Interviewer: The target is a bacterial protein with a HicB-like antitoxin domain: MHQYVVIYERPEGALNWGAYVPDLPGCIAVGDSLDEVKAEMATAIALHLEALQRHGYAIPLPSSVAGTVSVA

The starting binder is an antibody Fv: VH: QVQLVQSGAEVKKPGASVKVSCKASGYTFTSSWIHWVRQAPGQGLEWMGYIAFQDGAAKYHQNFKDRVTMTRDTSISTAYMELSRLRSDDTAVYYCARELLSPNGPYSMDYWGQGTTVTVSS VL: DIVMSQSPSSLSASVGDRVTITCKSSQSLYLSNLNINKLAWYQQKPGKSPKLLIYWGSNLESGVPDRFSGSGSGTDFTLTISSLQPEDFATYYCQQDKNGTTFGQGTKLEIK

Co-folded model of the target and the binder:
């Protein structure tokens, strides 16, 4: 069981949300709300891993940690 | 617009080789595979193998692994299938088909080339 | 290889008929962690390339008329055409990609 960091973003002026997975290049989702993108990303990660495995690629291990730094 | 355009028909003698090209356009190739599928006259579809466009890794069905080579040239977005030591029962239409790794798309052969007829006759 | 068997090999039908075609696999195509089946259906008209109709057992490809539907799970799958149109006379193939890639032998649908 692996846990992948997901980055959720809403570019300035955009009406839609996006997400990507730093440790899985090309694994992305988009949606109209954050909740929608969160739900879609779980499926997207699973399908991405299935495709990599089916084609005989190594599964990238989670190697990212998300954090925050407070600034004034 | 996604397109897969294949090279033209070929007539070959037994023992020769044939190299079929498949030029892809209208999508990003970084996470895609080009499958090769053939169809003998009056017969069904037979999967031959695929090539990963990004890194050139190929996987062949056991029935073809000794005679088939799949390659690609990323600079011209083209995949190739070469079949050697041709026999009369290699007479078929040869198709290329893409599989795209996309979070929202089908992980299936969704776009196919027009087919290339290869005739092997003595 | 996972063997894919289609039934019937051919059939004749009239415009407006409901048509069913079955496909059986020698091993389960179901992925429980994704709740999908690695099964696709293709349509091929004479002289033309195959066209994807259904993926993951029951998902309709974009641009495919909704008279086409896929059902089944595991080892037994069905393609249904609810009201046959003149343009539906073709050969239909099922295909698995759970382990390698294998096509069924095809089902030829002819006008009666």
């Amino acid at each position: 069981m692996h846990q992948y960091v997901v980055i959720y973003e809403r570019p300035e002026g955009a009406l839609n949300w996006g997400a990507y997975v730093p440790d899985l290049p090309g694994c992305i989702a988009v949606g109209d709300s954050l909740d929608e993108v969160k739900a879609e990303m779980a499926t997207a990660i699973a399908l991405h891993l299935e495709a990599l495995q089916r084609h005989g690629y190594a599964i990238p291990l989670p190697s990212s940690v998300a954090g925050t730094v407070s600034v004034a | 617009q996604v397109q897969l355009v294949q090279s033209g028909a070929e007539v070959k003698k037994p023992g020769a080789s044939v190299k079929v090209s498949c030029k892809a356009s209208g999508y990003t190739f970084t996470s895609s595979w080009i499958h090769w599928v053939r169809q003998a006259p009056g017969q069904g579809l037979e999967w031959m193998g695929y090539i990963a466009f990004q890194d050139g890794a190929a996987k062949y069905h056991q029935n073809f692994k000794d005679r088939v080579t799949m390659t690609r040239d990323t600079s011209i977005s083209t995949a190739y299938m070469e079949l050697s030591r041709l026999r009369s029962d290699d007479t078929a239409v040869y198709y290329c088909a893409r599989e795209l790794l996309s979070p929202n798309g089908p992980y299936s052969m969704d776009y196919w080339g027009q087919g290339t007829t290869v005739t092997v006759s003595s | 290889d996972i063997v894919m068997s289609q039934s019937p090999s051919s059939l004749s039908a009239s415009v407006g008929d409901r048509v069913t075609i079955t496909c059986k696999s020698s091993q389960s195509l179901y992925l429980s962690n994704l709740n999908i089946n690695k099964l696709a259906w293709y349509q091929q008209k004479p002289g033309k390339s195959p066209k994807l109709l259904i993926y993951w057992g029951s998902n309709l490809e974009s641009g495919v008329p909704d008279r086409f539907s896929g059902s089944g799970s595991g080892t037994d799958f069905t393609l249904t055409i609810s009201s046959l149109q003149p343009e539906d006379f073709a050969t239909y193939y099922c295909q698995q990609d759970k382990n390698g890639t294998t096509f069924g032998q095809g089902t030829k649908l002819e006008i009666k």

Where do they meet?

Designer: Mainly along the target's helical stretch from T43 to H55, plus P25 to I28 and Y57. Numbering is sequential along each chain; antibody residues are marked heavy or light, and the rest are the target's. All structures and binding effects here are a model's predictions, not measurements.

Interviewer: What does the first step, heavy E99G/Y107F, do?

Designer: Heavy E99 forms a salt bridge with R54 and hydrogen-bonds to H55, while heavy Y107 rests on L47. The pair underperforms in silico, with no reliable pose. Losing the glutamate's polar contacts may be responsible, but the changes aren't separated.

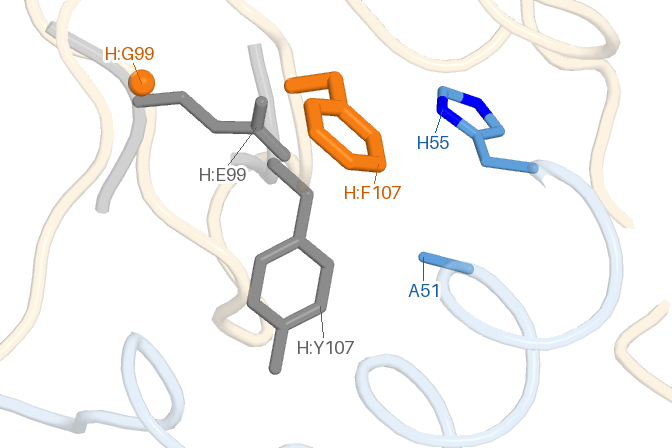
Heavy E99G/Y107F near A51 and H55, with old side chains gray, new ones orange and target residues blue. These views use one predicted model apiece and draw its polar contacts as dashes; some don't hold up in repeat predictions, and the text doesn't count them.

Interviewer: And heavy L101Y/light W56D?

Designer: The leucine touches H48, and the tryptophan covers L47. This is a poorer predicted binder whose placement is uncertain. Tyrosine could crowd the site, or aspartate could be a poor neighbor for nonpolar L47.

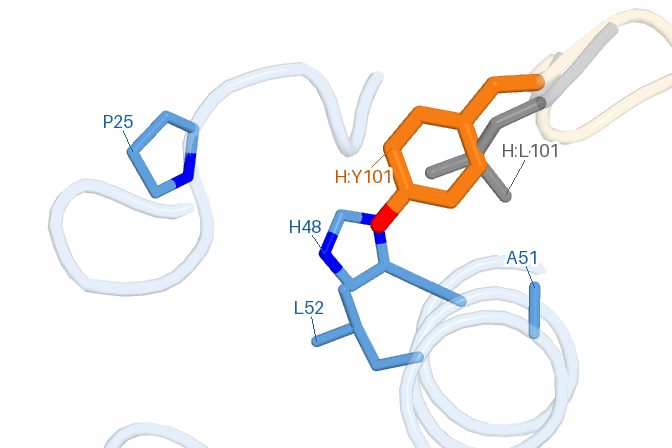
Heavy L101Y with target P25, H48, A51 and L52.

Interviewer: What about light L34W alone?

Designer: That CDR-L1 leucine nestles against A46, L47 and E50. The change is expected to hurt. No clear pose emerges; perhaps tryptophan is too bulky to sit against the helix.

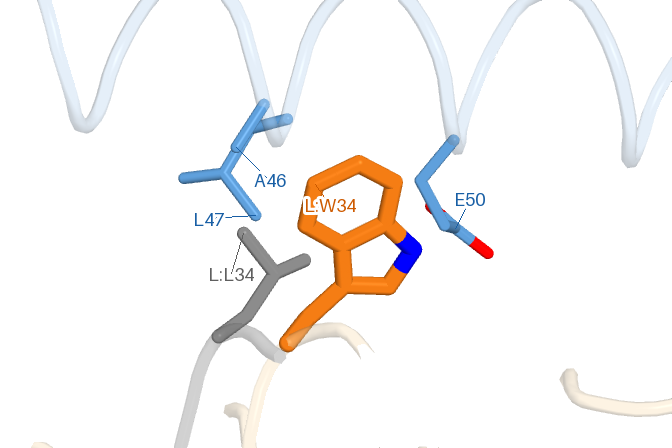
Light L34W with target A46, L47 and E50.

Interviewer: And nearby, light L31D?

Designer: The leucine lies against E50. Aspartate is predicted to bind worse, without a dependable pose. Repulsion between the two carboxylates is a plausible cause.

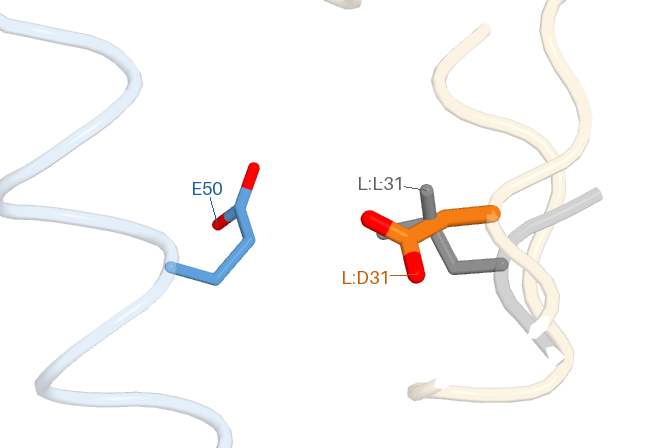
Light L31D with target E50.

Interviewer: How does heavy A52F fare?

Designer: This CDR-H2 alanine only grazes Y57. Phenylalanine far outperforms it in silico and enters the working design. Yet the ring also just brushes Y57, while heavy P103 gains contact with A44 and heavy W33 loses Y57. These contacts don't explain so large a gain.

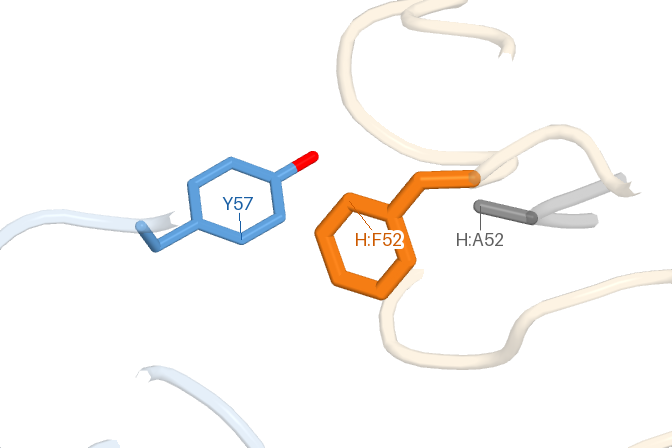
Heavy A52F with target Y57.

Interviewer: From there, heavy Y50M/Y107H?

Designer: Heavy Y50 leans on H55, and heavy Y107 on L47 and A51. Predicted binding is much worse. Both replacements keep those partners; heavy W33 regains Y57, heavy E99 presses against H55, and heavy P103 loses A44. The new side chains may fill the same places less snugly.

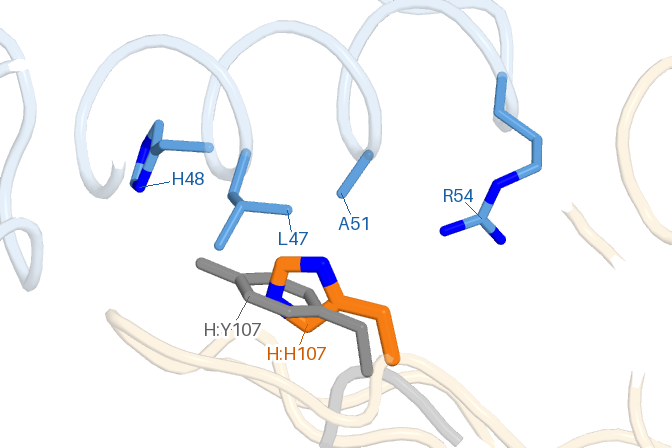
Heavy Y107H with target L47, H48, A51 and R54.

Interviewer: What happens with heavy D55S/K59H?

Designer: The aspartate hydrogen-bonds to Y57, and the lysine skims H55 and G56. This step underperforms badly in silico, leaving the pose unresolved. Losing the hydrogen bond could matter, though either change may contribute.

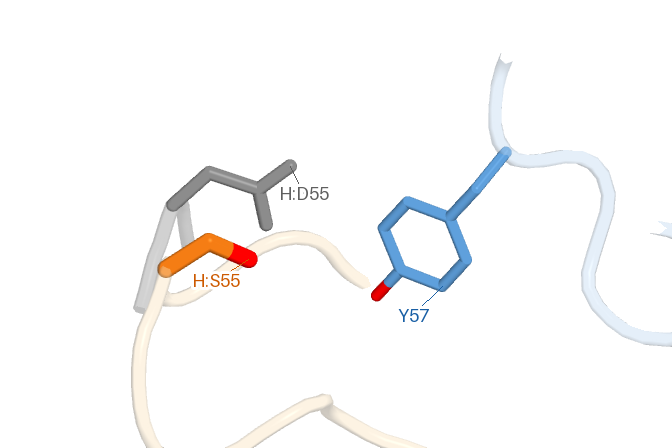
Heavy D55S with target Y57.

Interviewer: And heavy W33Y?

Designer: This CDR-H1 tryptophan sits against H55. Tyrosine makes a far poorer predicted binder, with no trustworthy placement. Being aromatic apparently isn't enough, and the broader indole surface may be needed.

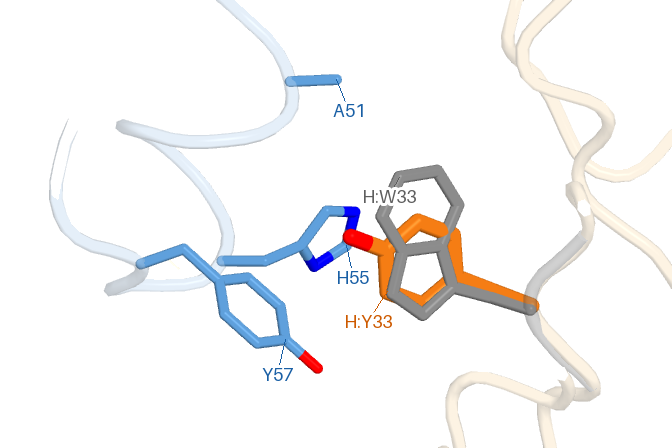
Heavy W33Y with target A51, H55 and Y57.

Interviewer: What of heavy F52S/light L34I?

Designer: The phenylalanine brushes Y57, and the leucine meets A46, L47 and E50. Together the changes are expected to hurt greatly, and the pose is uncertain. Serine removes the ring favored earlier, while isoleucine's branching near the backbone might also fit the helix poorly.

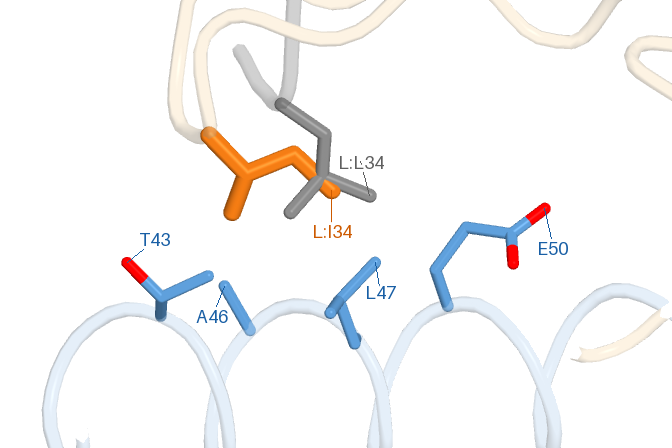
Light L34I with target T43, A46, L47 and E50.

Interviewer: And heavy D55A/N104I?

Designer: The aspartate bonds to Y57, while the asparagine hardly reaches I28. The pair is predicted to bind far worse. Alanine makes no lasting contact and isoleucine still only grazes I28, so a hydrogen bond seems lost without compensation.

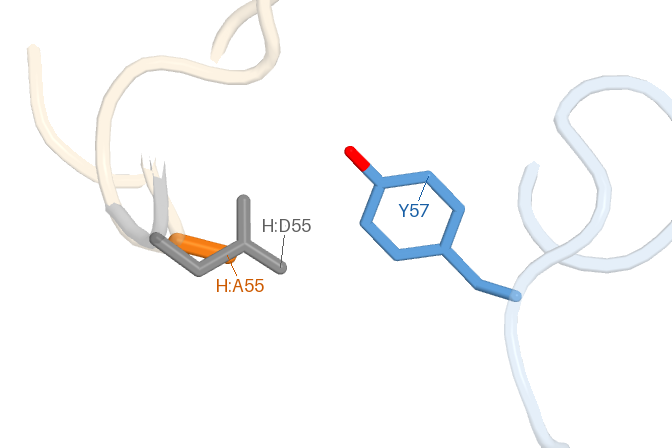
Heavy D55A with target Y57.

Interviewer: What does heavy S31L do?

Designer: This CDR-H1 serine has no consistent partner on the target. Leucine gives a better predicted binder and is carried forward. It reaches P25, probably extending the interface through nonpolar contact with the proline ring.

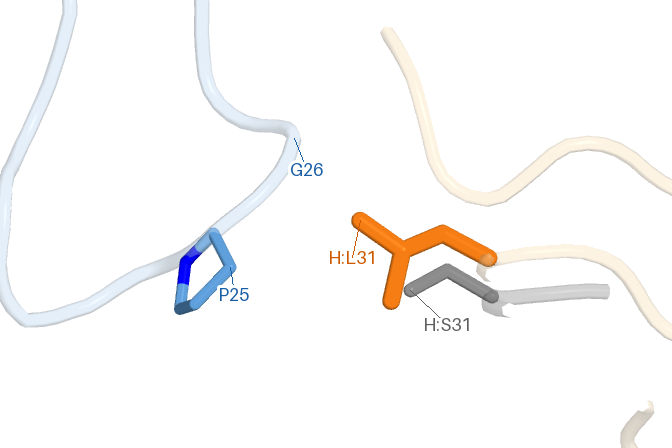
Heavy S31L with target P25 and G26.

Interviewer: How about heavy F52L/L100Y?

Designer: Heavy F52 skims Y57, and heavy L100 makes no stable target contact. The result strongly underperforms the working design in silico, with no reliable pose. Leucine may not replace the ring, or tyrosine may disturb CDR-H3; the contacts can't say.

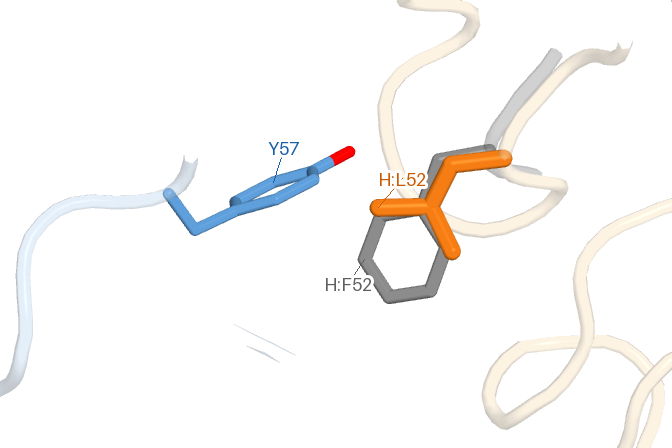
Heavy F52L with target Y57.

Interviewer: And heavy P103S?

Designer: This CDR-H3 proline rests on I28. Predicted binding is about the same, so proline stays. Serine makes a backbone-to-backbone hydrogen bond with G26, bonds to the backbone of I28 and touches A44. Those polar contacts may roughly offset the proline's packing and rigidity.

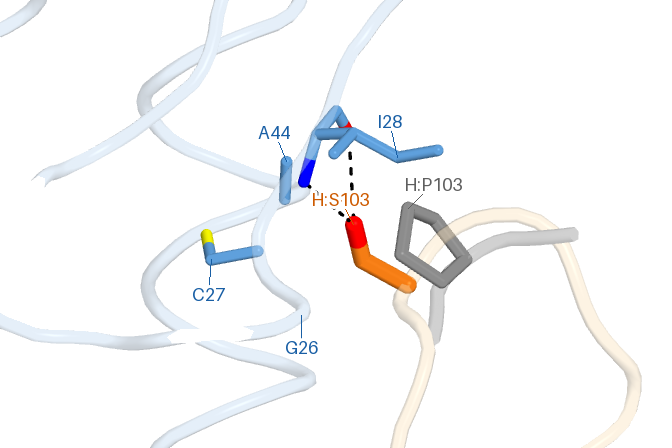
Heavy P103S with target G26, C27, I28 and A44.

Interviewer: What about heavy Y50F/light K38R?

Designer: In the working design, the tyrosine touches and hydrogen-bonds to H55, and the lysine lies against R54 despite their like charges. The pair is expected to help, and both are kept. Phenylalanine still meets H55 without the bond, arginine stays against R54, and heavy W33 gains A51. Improved packing may be the reason, but neither change can be credited alone.

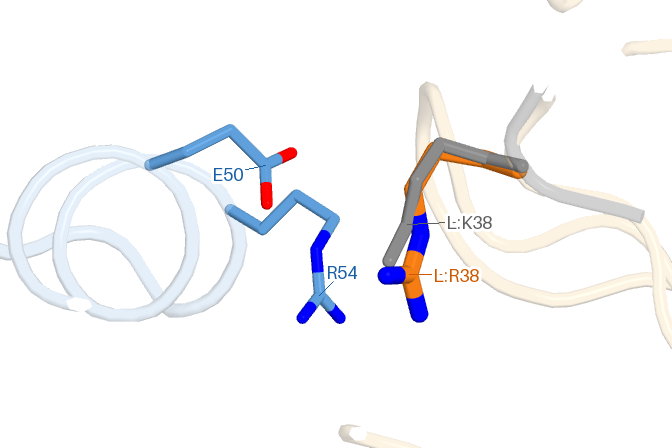
Light K38R with target E50 and R54.

Interviewer: And heavy Y107H by itself?

Designer: The tyrosine covers L47 and A51. Histidine is predicted to bind much worse. It holds no steady contact, and heavy W33 loses A51. As in the earlier pairing, a smaller, more polar ring seems ill suited to this nonpolar patch.

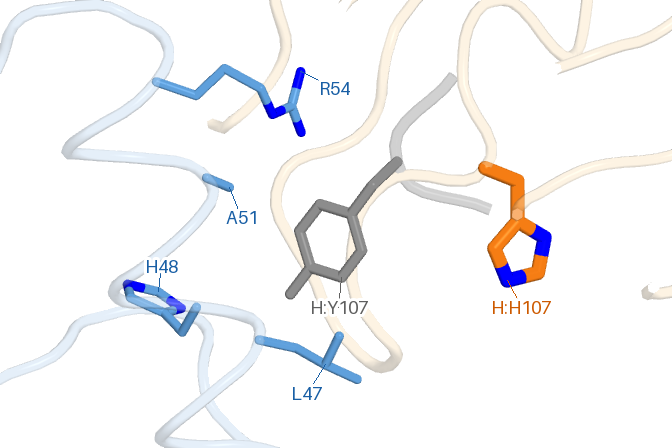
Heavy Y107H with target L47, H48, A51 and R54.

Interviewer: What comes of heavy D55F?

Designer: The aspartate still hydrogen-bonds to Y57. Phenylalanine underperforms in silico. It finds no lasting partner, although heavy W33 and heavy F52 now press on Y57 and the backbone of heavy A57 bonds to it. These gains apparently don't make up for the aspartate.

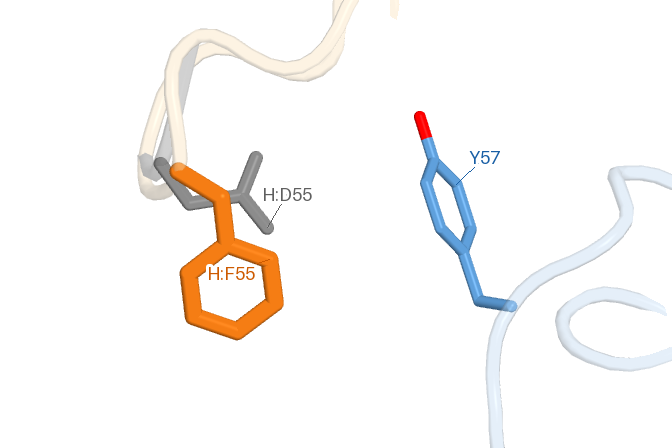
Heavy D55F with target Y57.

Interviewer: Which design comes out best overall?

Designer: The one carrying heavy S31L/Y50F/A52F and light K38R. It is a far better predicted binder than the start, with a confidently modelled interface: VH: QVQLVQSGAEVKKPGASVKVSCKASGYTFTLSWIHWVRQAPGQGLEWMGFIFFQDGAAKYHQNFKDRVTMTRDTSISTAYMELSRLRSDDTAVYYCARELLSPNGPYSMDYWGQGTTVTVSS VL: DIVMSQSPSSLSASVGDRVTITCKSSQSLYLSNLNINRLAWYQQKPGKSPKLLIYWGSNLESGVPDRFSGSGSGTDFTLTISSLQPEDFATYYCQQDKNGTTFGQGTKLEIK

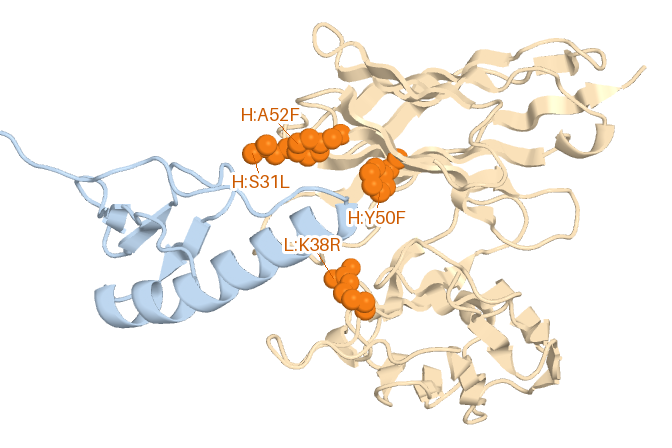
The whole final complex, with the target pale blue, the binder pale orange and side chains that differ from the start as orange spheres.

Interviewer: So what does this target want from a binder?

Designer: The predictions favor aromatic and nonpolar side chains along the helix. Heavy W33 and heavy F50 meet H55, heavy Y107 and light W56 cover L47, and heavy L101 touches H48 and L52. Light L31 and light L34 supply leucines against E50. Toward the loops, they favor leucine at heavy 31 for P25 and phenylalanine at heavy 52, despite its slight contact, while heavy 103 accepts proline or serine.

The favored design also has well-placed acids: heavy D55 bonds to Y57, heavy E99 to R54 and H55, and light D97 forms a salt bridge with R54. The predictions argue against smaller rings at heavy 33 or 107, tryptophan at light 34, an acid at light 31 beside E50, and replacing heavy D55. The case for keeping heavy E99, heavy L101 and light W56 is less direct, since each changes only alongside another residue.